The target is DinB, a bacterial damage-inducible protein. The site in question combines histidine-rich helices, strands bearing exposed hydrophobic side chains, and the loops around them.

Target sequence: MAIKEALLAEYDHEMGTTRKLLERIPEDKLAWKPHDRSMSLGDLSTHLSHLPNWAGPILNDSSYDLSDTPPNPATGTSRAAILDRFDAAVKQARGWMDKGDAEYAARWSLLRGGQEMFSMPRVAAFRSFILNHMIHHRGQLSVYLRLTNVPVPAIYGPSADEG

Starting design, an 80-residue helical minibinder: SDEEAEEMRNFLRMFIEFLRENDPEKYYYFADAVLAYASNFYRAQGGDNEALDAYIDRSLNNGDAEEKLAAFEALLEEMQ

Here is the predicted structure of the unmutated complex.
């Protein structure tokens, strides 16, 4: 099986799963936090909407320089705006995934001021920076939804509550 | 491997320096991505420190840049 086929199947499943939770965010609670030091519901949802944008530097460039890293994106102001950002990012990233095995196996480098800090295969960067990272924060979002009294689908297998 | 582990330690040293020299509050989305990657690497190399895992997981749930720096430093120390 080509790397792109396995990766795309996982991508479509995981992005669809994340979208199901984003569709449920309570718009009137975007500023709500479970704790003063926690991300707000809006910030967490915005963070999730931004993650697919990593596909651009990972899939289209040979490196990414930390010196060029922009600040965090502005918090989305509505559920619809957050979903629109997510959908656009997911579609754009998907359009770049049609790469050959050699491209996915090629080294991708993190730089600082032009100096290489680390390199890894593109497929590893894609899996870690986008997929694994999103699944972690999606788990956080499911807890936020429960704490704001929004029903959460059993998207993580048996839910923590299925006892 | 030992060589891969040394590369990760060097990367973590440089990334911690980057965060300290910049405004970590502006980069917490990026710091989270790196911390998740490094944590996964640690576990793939056989890391099993449950207290460290819980500490990193708490840091990933948090927007506090100083806690993220502390999690990076704890991970680096564990990997020494």
């Amino acid at each position: 099986m080509a790397i792109k086929e396995a990766l795309l199947a996982e991508y479509d499943h995981e992005m669809g799963t994340t979208r199901k939770l984003l569709e449920r965010i309570p718009e009137d609670k975007l500023a709500w936090k479970p704790h003063d030091r926690s991300m707000s519901l809006g910030d967490l949802s915005t963070h999730l909407s931004h993650l697919p944008n990593w596909a651009g530097p990972i899939l289209n460039d040979s490196s990414y320089d930390l010196s060029d890293t922009p600040p965090n994106p502005a918090t989305g102001t509505s559920r619809a705006a957050i979903l629109d950002r997510f959908d656009a990012a997911v579609k754009q990233a998907r359009g770049w995934m049609d790469k050959g095995d050699a491209e996915y196996a090629a080294r991708w480098s993190l730089l600082r001021g032009g100096q290489e800090m680390f390199s890894m295969p593109r497929v590893a960067a894609f899996r870690s920076f986008i997929l694994n990272h999103m699944i972690h924060h999606r788990g956080q979002l499911s807890v936020y939804l429960r704490l704001t009294n929004v029903p959460v689908p059993a998207i993580y297998g048996p839910s923590a509550d299925e006892g | 491997s030992d060589e891969e582990a040394e590369e990760m330690r060097n990367f973590l040293r440089m990334f911690i320096e980057f965060l300290r020299e910049n405004d970590p509050e502006k980069y917490y989305y990026f710091a989270d991505a790196v911390l998740a990657y490094a944590s996964n690497f640690y576990r793939a190399q056989g890391g099993d420190n449950e207290a460290l895992d819980a500490y990193i997981d708490r840091s990933l749930n948090n927007g506090d840049a100083e806690e993220k720096l502390a999690a990076f430093e704890a991970l680096l120390e564990e990997m020494q």

No experiment stands behind the structures or binding outcomes here; all are computed predictions. Each variant mutates the best binder so far, called the template, and is compared with it.

Binder Met14, in helix 1, rests against target Met117. Is the effect of p.Met14Phe on predicted affinity positive, negative, or null?

Result: Null, or close to it. Phenylalanine meets the same methionine, so the ring apparently adds little. The template stays.

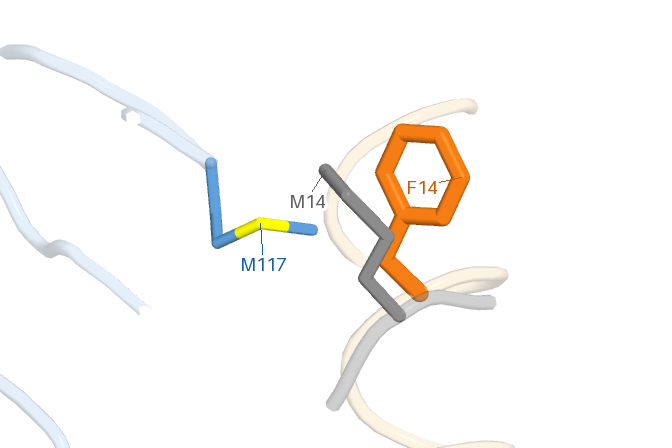
p.Met14Phe beside target Met117, with the old side chain in gray, the new one in orange and target residues in blue. These views use one predicted model apiece and draw its polar contacts as dashes; the text follows the consensus of the predictions, so the two can differ.

Binder Lys26 grazes the target's Pro70–Asn72 loop, while binder Asn61 leans on target Gln140. Do p.Lys26Arg and p.Asn61Asp together reduce predicted affinity?

Result: No, they raise it, and both enter the template. Arg26 hydrogen-bonds to the backbone of target Thr69. Asp61 hydrogen-bonds to target His136 and makes a backbone hydrogen bond with Gln140. Either set of polar contacts could help; this variant cannot separate them.

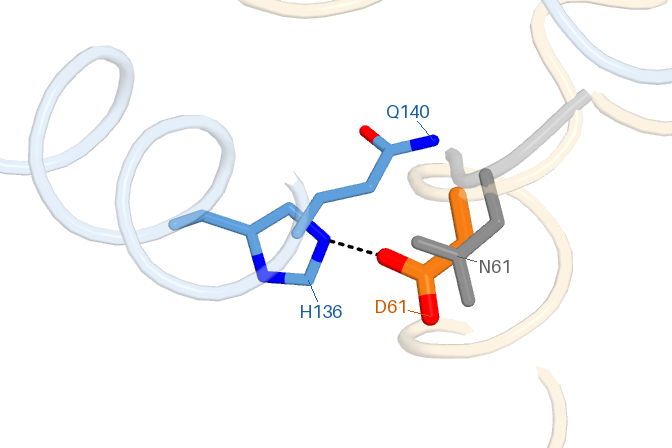
p.Asn61Asp with target His136 and Gln140.

In helix 1, binder Phe18 lies against target Leu66 and Arg112. Gain, loss or no change from p.Phe18Met?

Result: Essentially no change in modelled binding. Methionine reaches both partners, suggesting that a flexible hydrophobic chain can stand in for the ring. The template keeps Phe18.

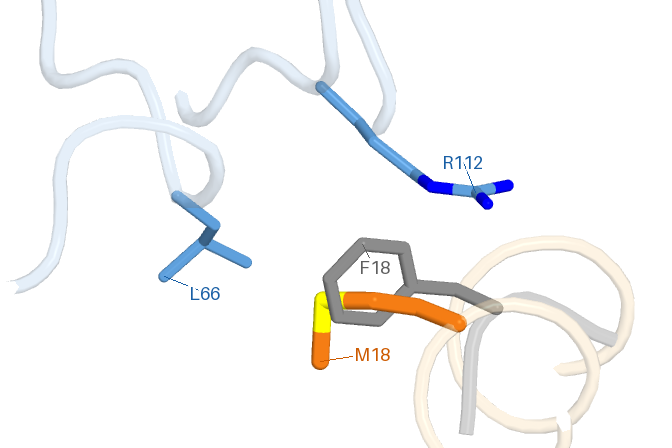
p.Phe18Met with target Leu66 and Arg112.

Binder Asp61, at the end of helix 3, has its hydrogen bonds to target His136 and Gln140. Is the computed effect of p.Asp61Ala positive, negative, or null?

Result: Roughly null, and Asp61 stays. Alanine gives up those bonds and only skims the target. They therefore seem dispensable, which hints that Arg26 mattered more in the earlier pair.

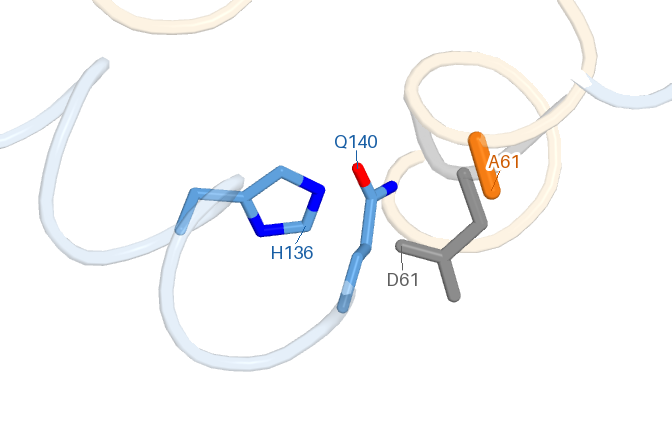
p.Asp61Ala with target His136 and Gln140.

Binder Tyr37, in helix 2, covers target Phe118, Met120, Ser128 and Phe129; binder Asp57, in helix 3, touches target His136. Do p.Tyr37Thr and p.Asp57Asn reduce predicted affinity?

Result: Yes, sharply, and both are dropped. The binder can no longer be placed reliably on the target. Threonine is plausibly too short to cover this mostly hydrophobic patch, though removing the charge at position 57 may contribute.

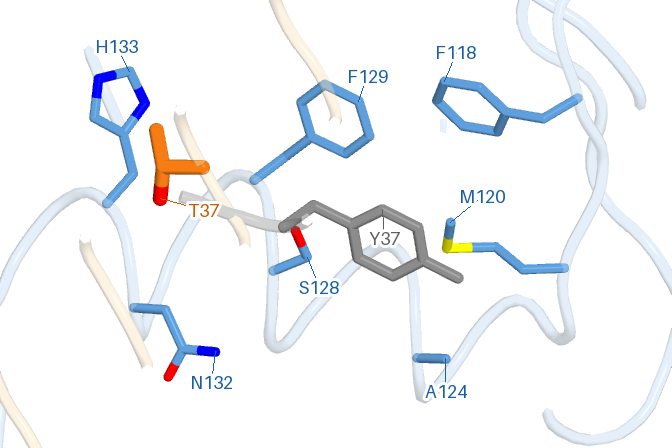
p.Tyr37Thr with target residues including Phe118, Met120, Ser128 and Phe129.

In helix 2, binder Tyr29 nestles against target His47, Asn72 and Pro73. Binder Asp32 touches target His133 and hydrogen-bonds to His137. Gain, loss or no change from p.Tyr29Thr with p.Asp32Ile?

Result: A large predicted loss, so the template stands. No trustworthy bound arrangement emerges. The pair removes both an aromatic surface and a polar partner for the histidines, and either could be responsible.

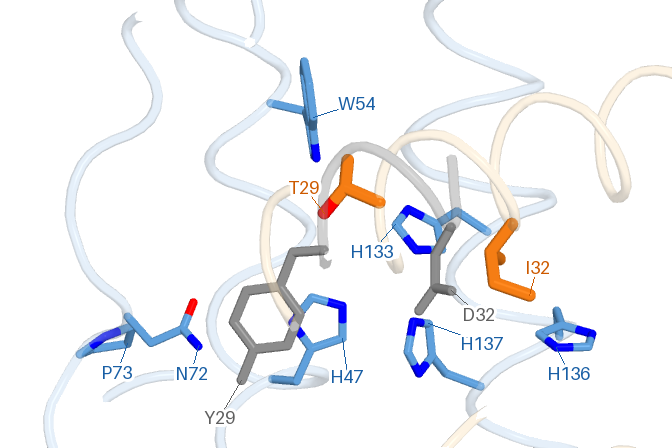
p.Tyr29Thr and p.Asp32Ile with target residues including His47, Asn72, Pro73, His133 and His137.

Binder Asp32, beside target His133 and His137, now changes alone. Is the effect of p.Asp32Tyr on predicted affinity positive, negative, or null?

Result: Strongly negative, and Asp32 stays. Again the complex cannot be modelled with confidence. A small carboxylate can accept hydrogen bonds among closely spaced histidines, where a bulky ring probably does not fit.

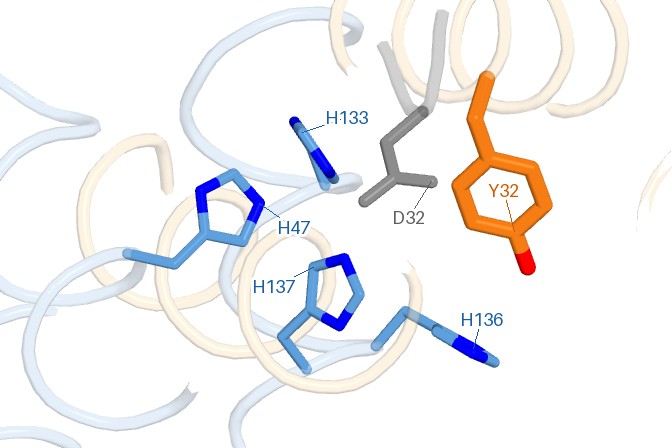
p.Asp32Tyr laid onto the earlier design's pose, with target His47, His133, His136 and His137.

Binder Met14 touches target Met117, whereas binder Ala36, in helix 2, has no consistent partner. Do p.Met14Gln and p.Ala36Asp reduce modelled affinity?

Result: No, they raise it, and both are carried forward. Gln14 only brushes target Arg112 and Met117, and Asp36 just reaches target Asn132. Elsewhere, binder Tyr27 gains a hydrogen bond to the backbone of target Leu66. These contacts do not clearly explain the gain.

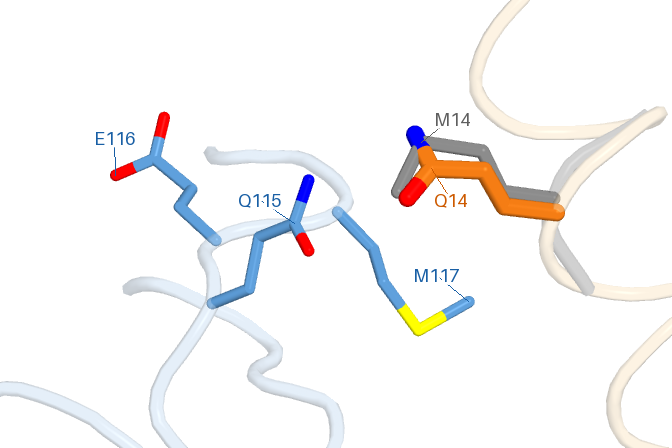
p.Met14Gln with target Gln115, Glu116 and Met117.

Besides that hydrogen bond, binder Tyr27 contacts target Thr69, while binder Tyr37 sits on target Phe118 and Met120. Gain, loss or no change from p.Tyr27Val with p.Tyr37Ser?

Result: A loss in predicted binding, and neither is kept. Val27 makes no lasting contact, and Ser37 trades hydrophobic packing for a hydrogen bond to target Ser128. Binder Phe30 also loses target Leu110 and Phe129. The new bond probably cannot repay so much lost packing.

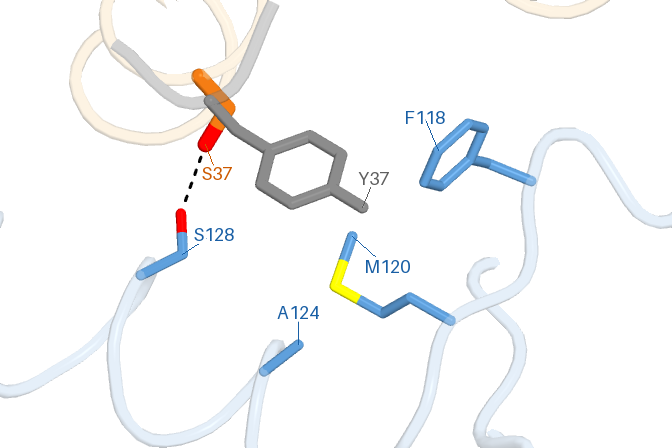
p.Tyr37Ser with target Phe118, Met120, Ala124 and Ser128.

Binder Phe30, in helix 2, sits among target Trp54, Leu66, Leu110 and Phe129. Is the effect of p.Phe30Pro on computed affinity positive, negative, or null?

Result: Strongly positive, giving a new template. Pro30 touches target Leu66 and Thr69. Nearby, binder Arg26 gains a hydrogen bond to the backbone of target Pro70, binder Asp32 gains one to target His47, and binder Tyr29 meets target Pro73, although Tyr27 loses its bond. Proline usually disrupts helices, but here its compactness or backbone constraint may let helix 2 settle more favorably against the target.

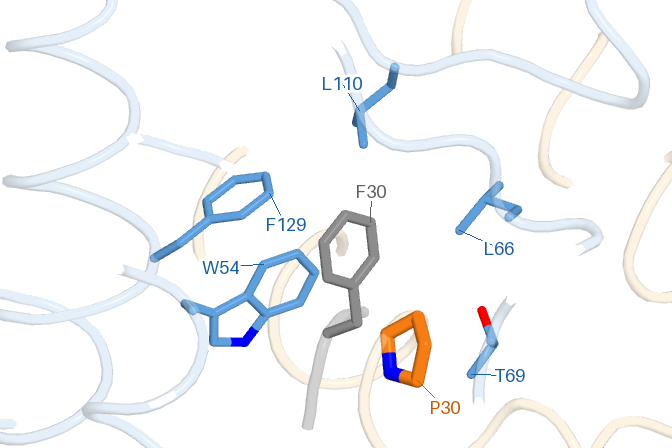
p.Phe30Pro with target Trp54, Leu66, Thr69, Leu110 and Phe129.

Binder Phe11, in helix 1, spans target Leu110, Met117 and Phe118; binder Leu60, in helix 3, rests on target His136. Do p.Phe11Val and p.Leu60His reduce predicted affinity?

Result: Yes, greatly, so both are discarded. Val11 no longer reaches target Leu110, and binder Glu17 loses its salt bridge to target Arg112. His60 hydrogen-bonds to target His136 and touches His137. A looser helix 1 is a plausible cause, but the histidine may carry its own cost.

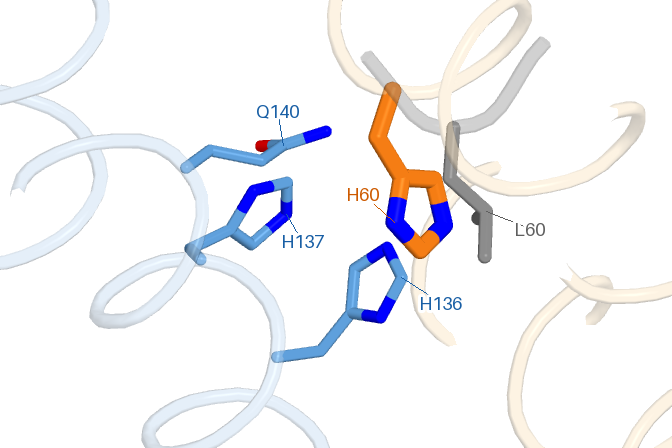
p.Leu60His with target His136, His137 and Gln140.

Binder Glu21, in helix 1, forms a salt bridge with target Arg112, and binder Tyr37 covers target Phe118, Met120, Ser128 and Phe129. Gain, loss or no change from p.Glu21Ile with p.Tyr37Met?

Result: A modelled loss, leaving the template as it is. Ile21 finds no steady partner, while Met37 keeps the hydrophobic contacts but misses target Ser128. The missing charge pair, the missing ring or both may account for it.

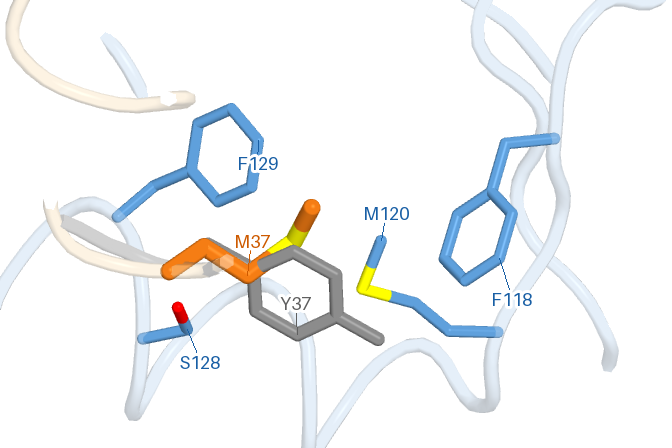
p.Tyr37Met with target Phe118, Met120, Ser128 and Phe129.

Binder Asp64, in a loop, and Glu67, in helix 4, both form salt bridges with target Arg37. Is the predicted effect of p.Asp64Pro with p.Glu67Lys positive, negative, or null?

Result: Negative, and both acids stay. Pro64 loses touch with the target, and Lys67 puts a positive charge beside target Arg37. Binder Asp61 also loses hydrogen bonds. Replacing attraction with repulsion is the likely problem, though proline may also reshape the loop.

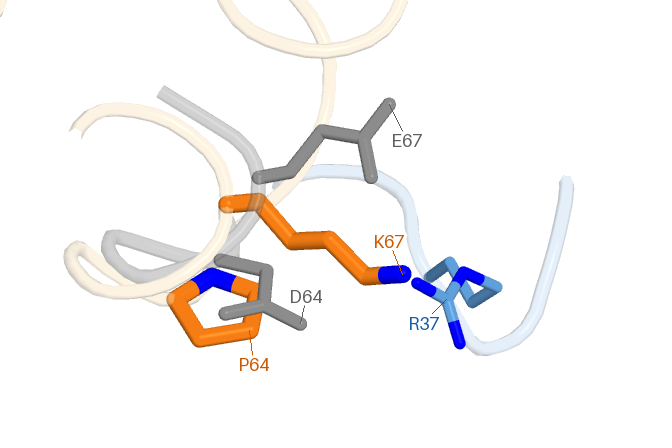
p.Asp64Pro and p.Glu67Lys with target Arg37.

In the current template, binder Asp36 hydrogen-bonds to target His133. Does the reversion p.Asp36Ala reduce computed affinity?

Result: No, it leaves it about as is, and Asp36 remains. Alanine merely grazes target Ser128, but binder Asn40 picks up hydrogen bonds to target Ser128 and Asn132, perhaps compensating. The acid at position 36 appears optional in this setting.

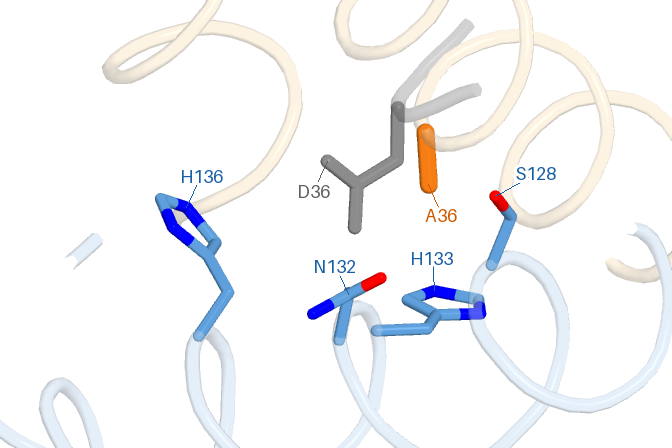
p.Asp36Ala with target Ser128, Asn132, His133 and His136.

Binder Ala33, in helix 2, tucks against target Trp54. Gain, loss or no change from p.Ala33Asn?

Result: A loss in expected affinity, so alanine stays. Asn33 touches target Trp54 and His133, but binder Pro30 parts from target Leu66. The larger, polar side chain may wedge the helix away from a close hydrophobic fit.

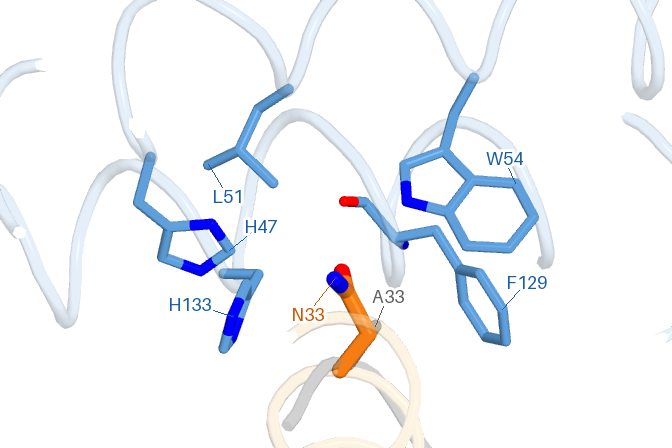
p.Ala33Asn with target His47, Leu51, Trp54, Phe129 and His133.

Binder Glu25, in helix 2, makes a backbone hydrogen bond with target Asn72. The binder's own Phe72, in helix 4, has no regular target contact. Is the predicted effect of p.Glu25Ser with p.Phe72Leu positive, negative, or null?

Result: Positive, and both are adopted. Ser25 keeps the backbone bond, and Leu72 still has no steady target partner. The contacts do not explain the improvement, and neither mutation can be credited alone.

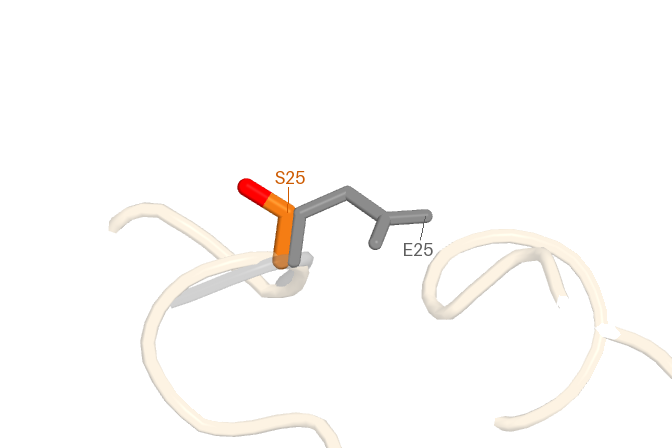
p.Glu25Ser, with no target residue near enough to draw.

This last variant is the best overall, with a confidently modelled interface and far better predicted binding than the starting design. It carries p.Met14Gln, p.Glu25Ser, p.Lys26Arg, p.Phe30Pro, p.Ala36Asp, p.Asn61Asp and p.Phe72Leu.

Final sequence: SDEEAEEMRNFLRQFIEFLRENDPSRYYYPADAVLDYASNFYRAQGGDNEALDAYIDRSLDNGDAEEKLAALEALLEEMQ

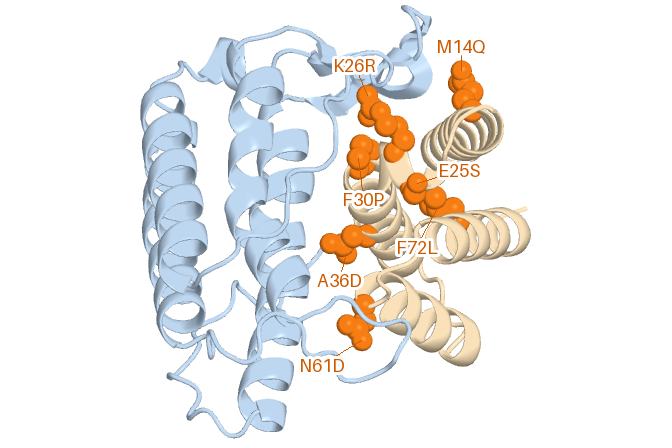
The whole final complex, with the target in pale blue, the binder in pale orange and side chains that differ from the start as orange spheres.

So what does DinB want from a binder? The predictions favor a closely seated helix 2: proline at position 30, a small nonpolar Ala33 against target Trp54, and a compact, acidic Asp32 among target His47, His133 and His137. Binder Arg26 reaches the backbone of the target's Thr69–Pro70 loop.

Around that center, they favor aromatic side chains, with binder Phe11 and Tyr37 on the target's hydrophobic strands and binder Tyr29 against target His47 and Pro73. They also favor acids facing the arginines: binder Glu17 and Glu21 toward target Arg112, and binder Asp64 and Glu67 toward target Arg37. These preferences rest on contacts and paired mutations, so each residue's share is uncertain.

Binder positions 14, 18, 36 and 61 look more forgiving. The changes to avoid, as far as the predictions go, are adding bulk at 32 or 33, shrinking the aromatic anchors, and removing or reversing the charges that face the target's arginines.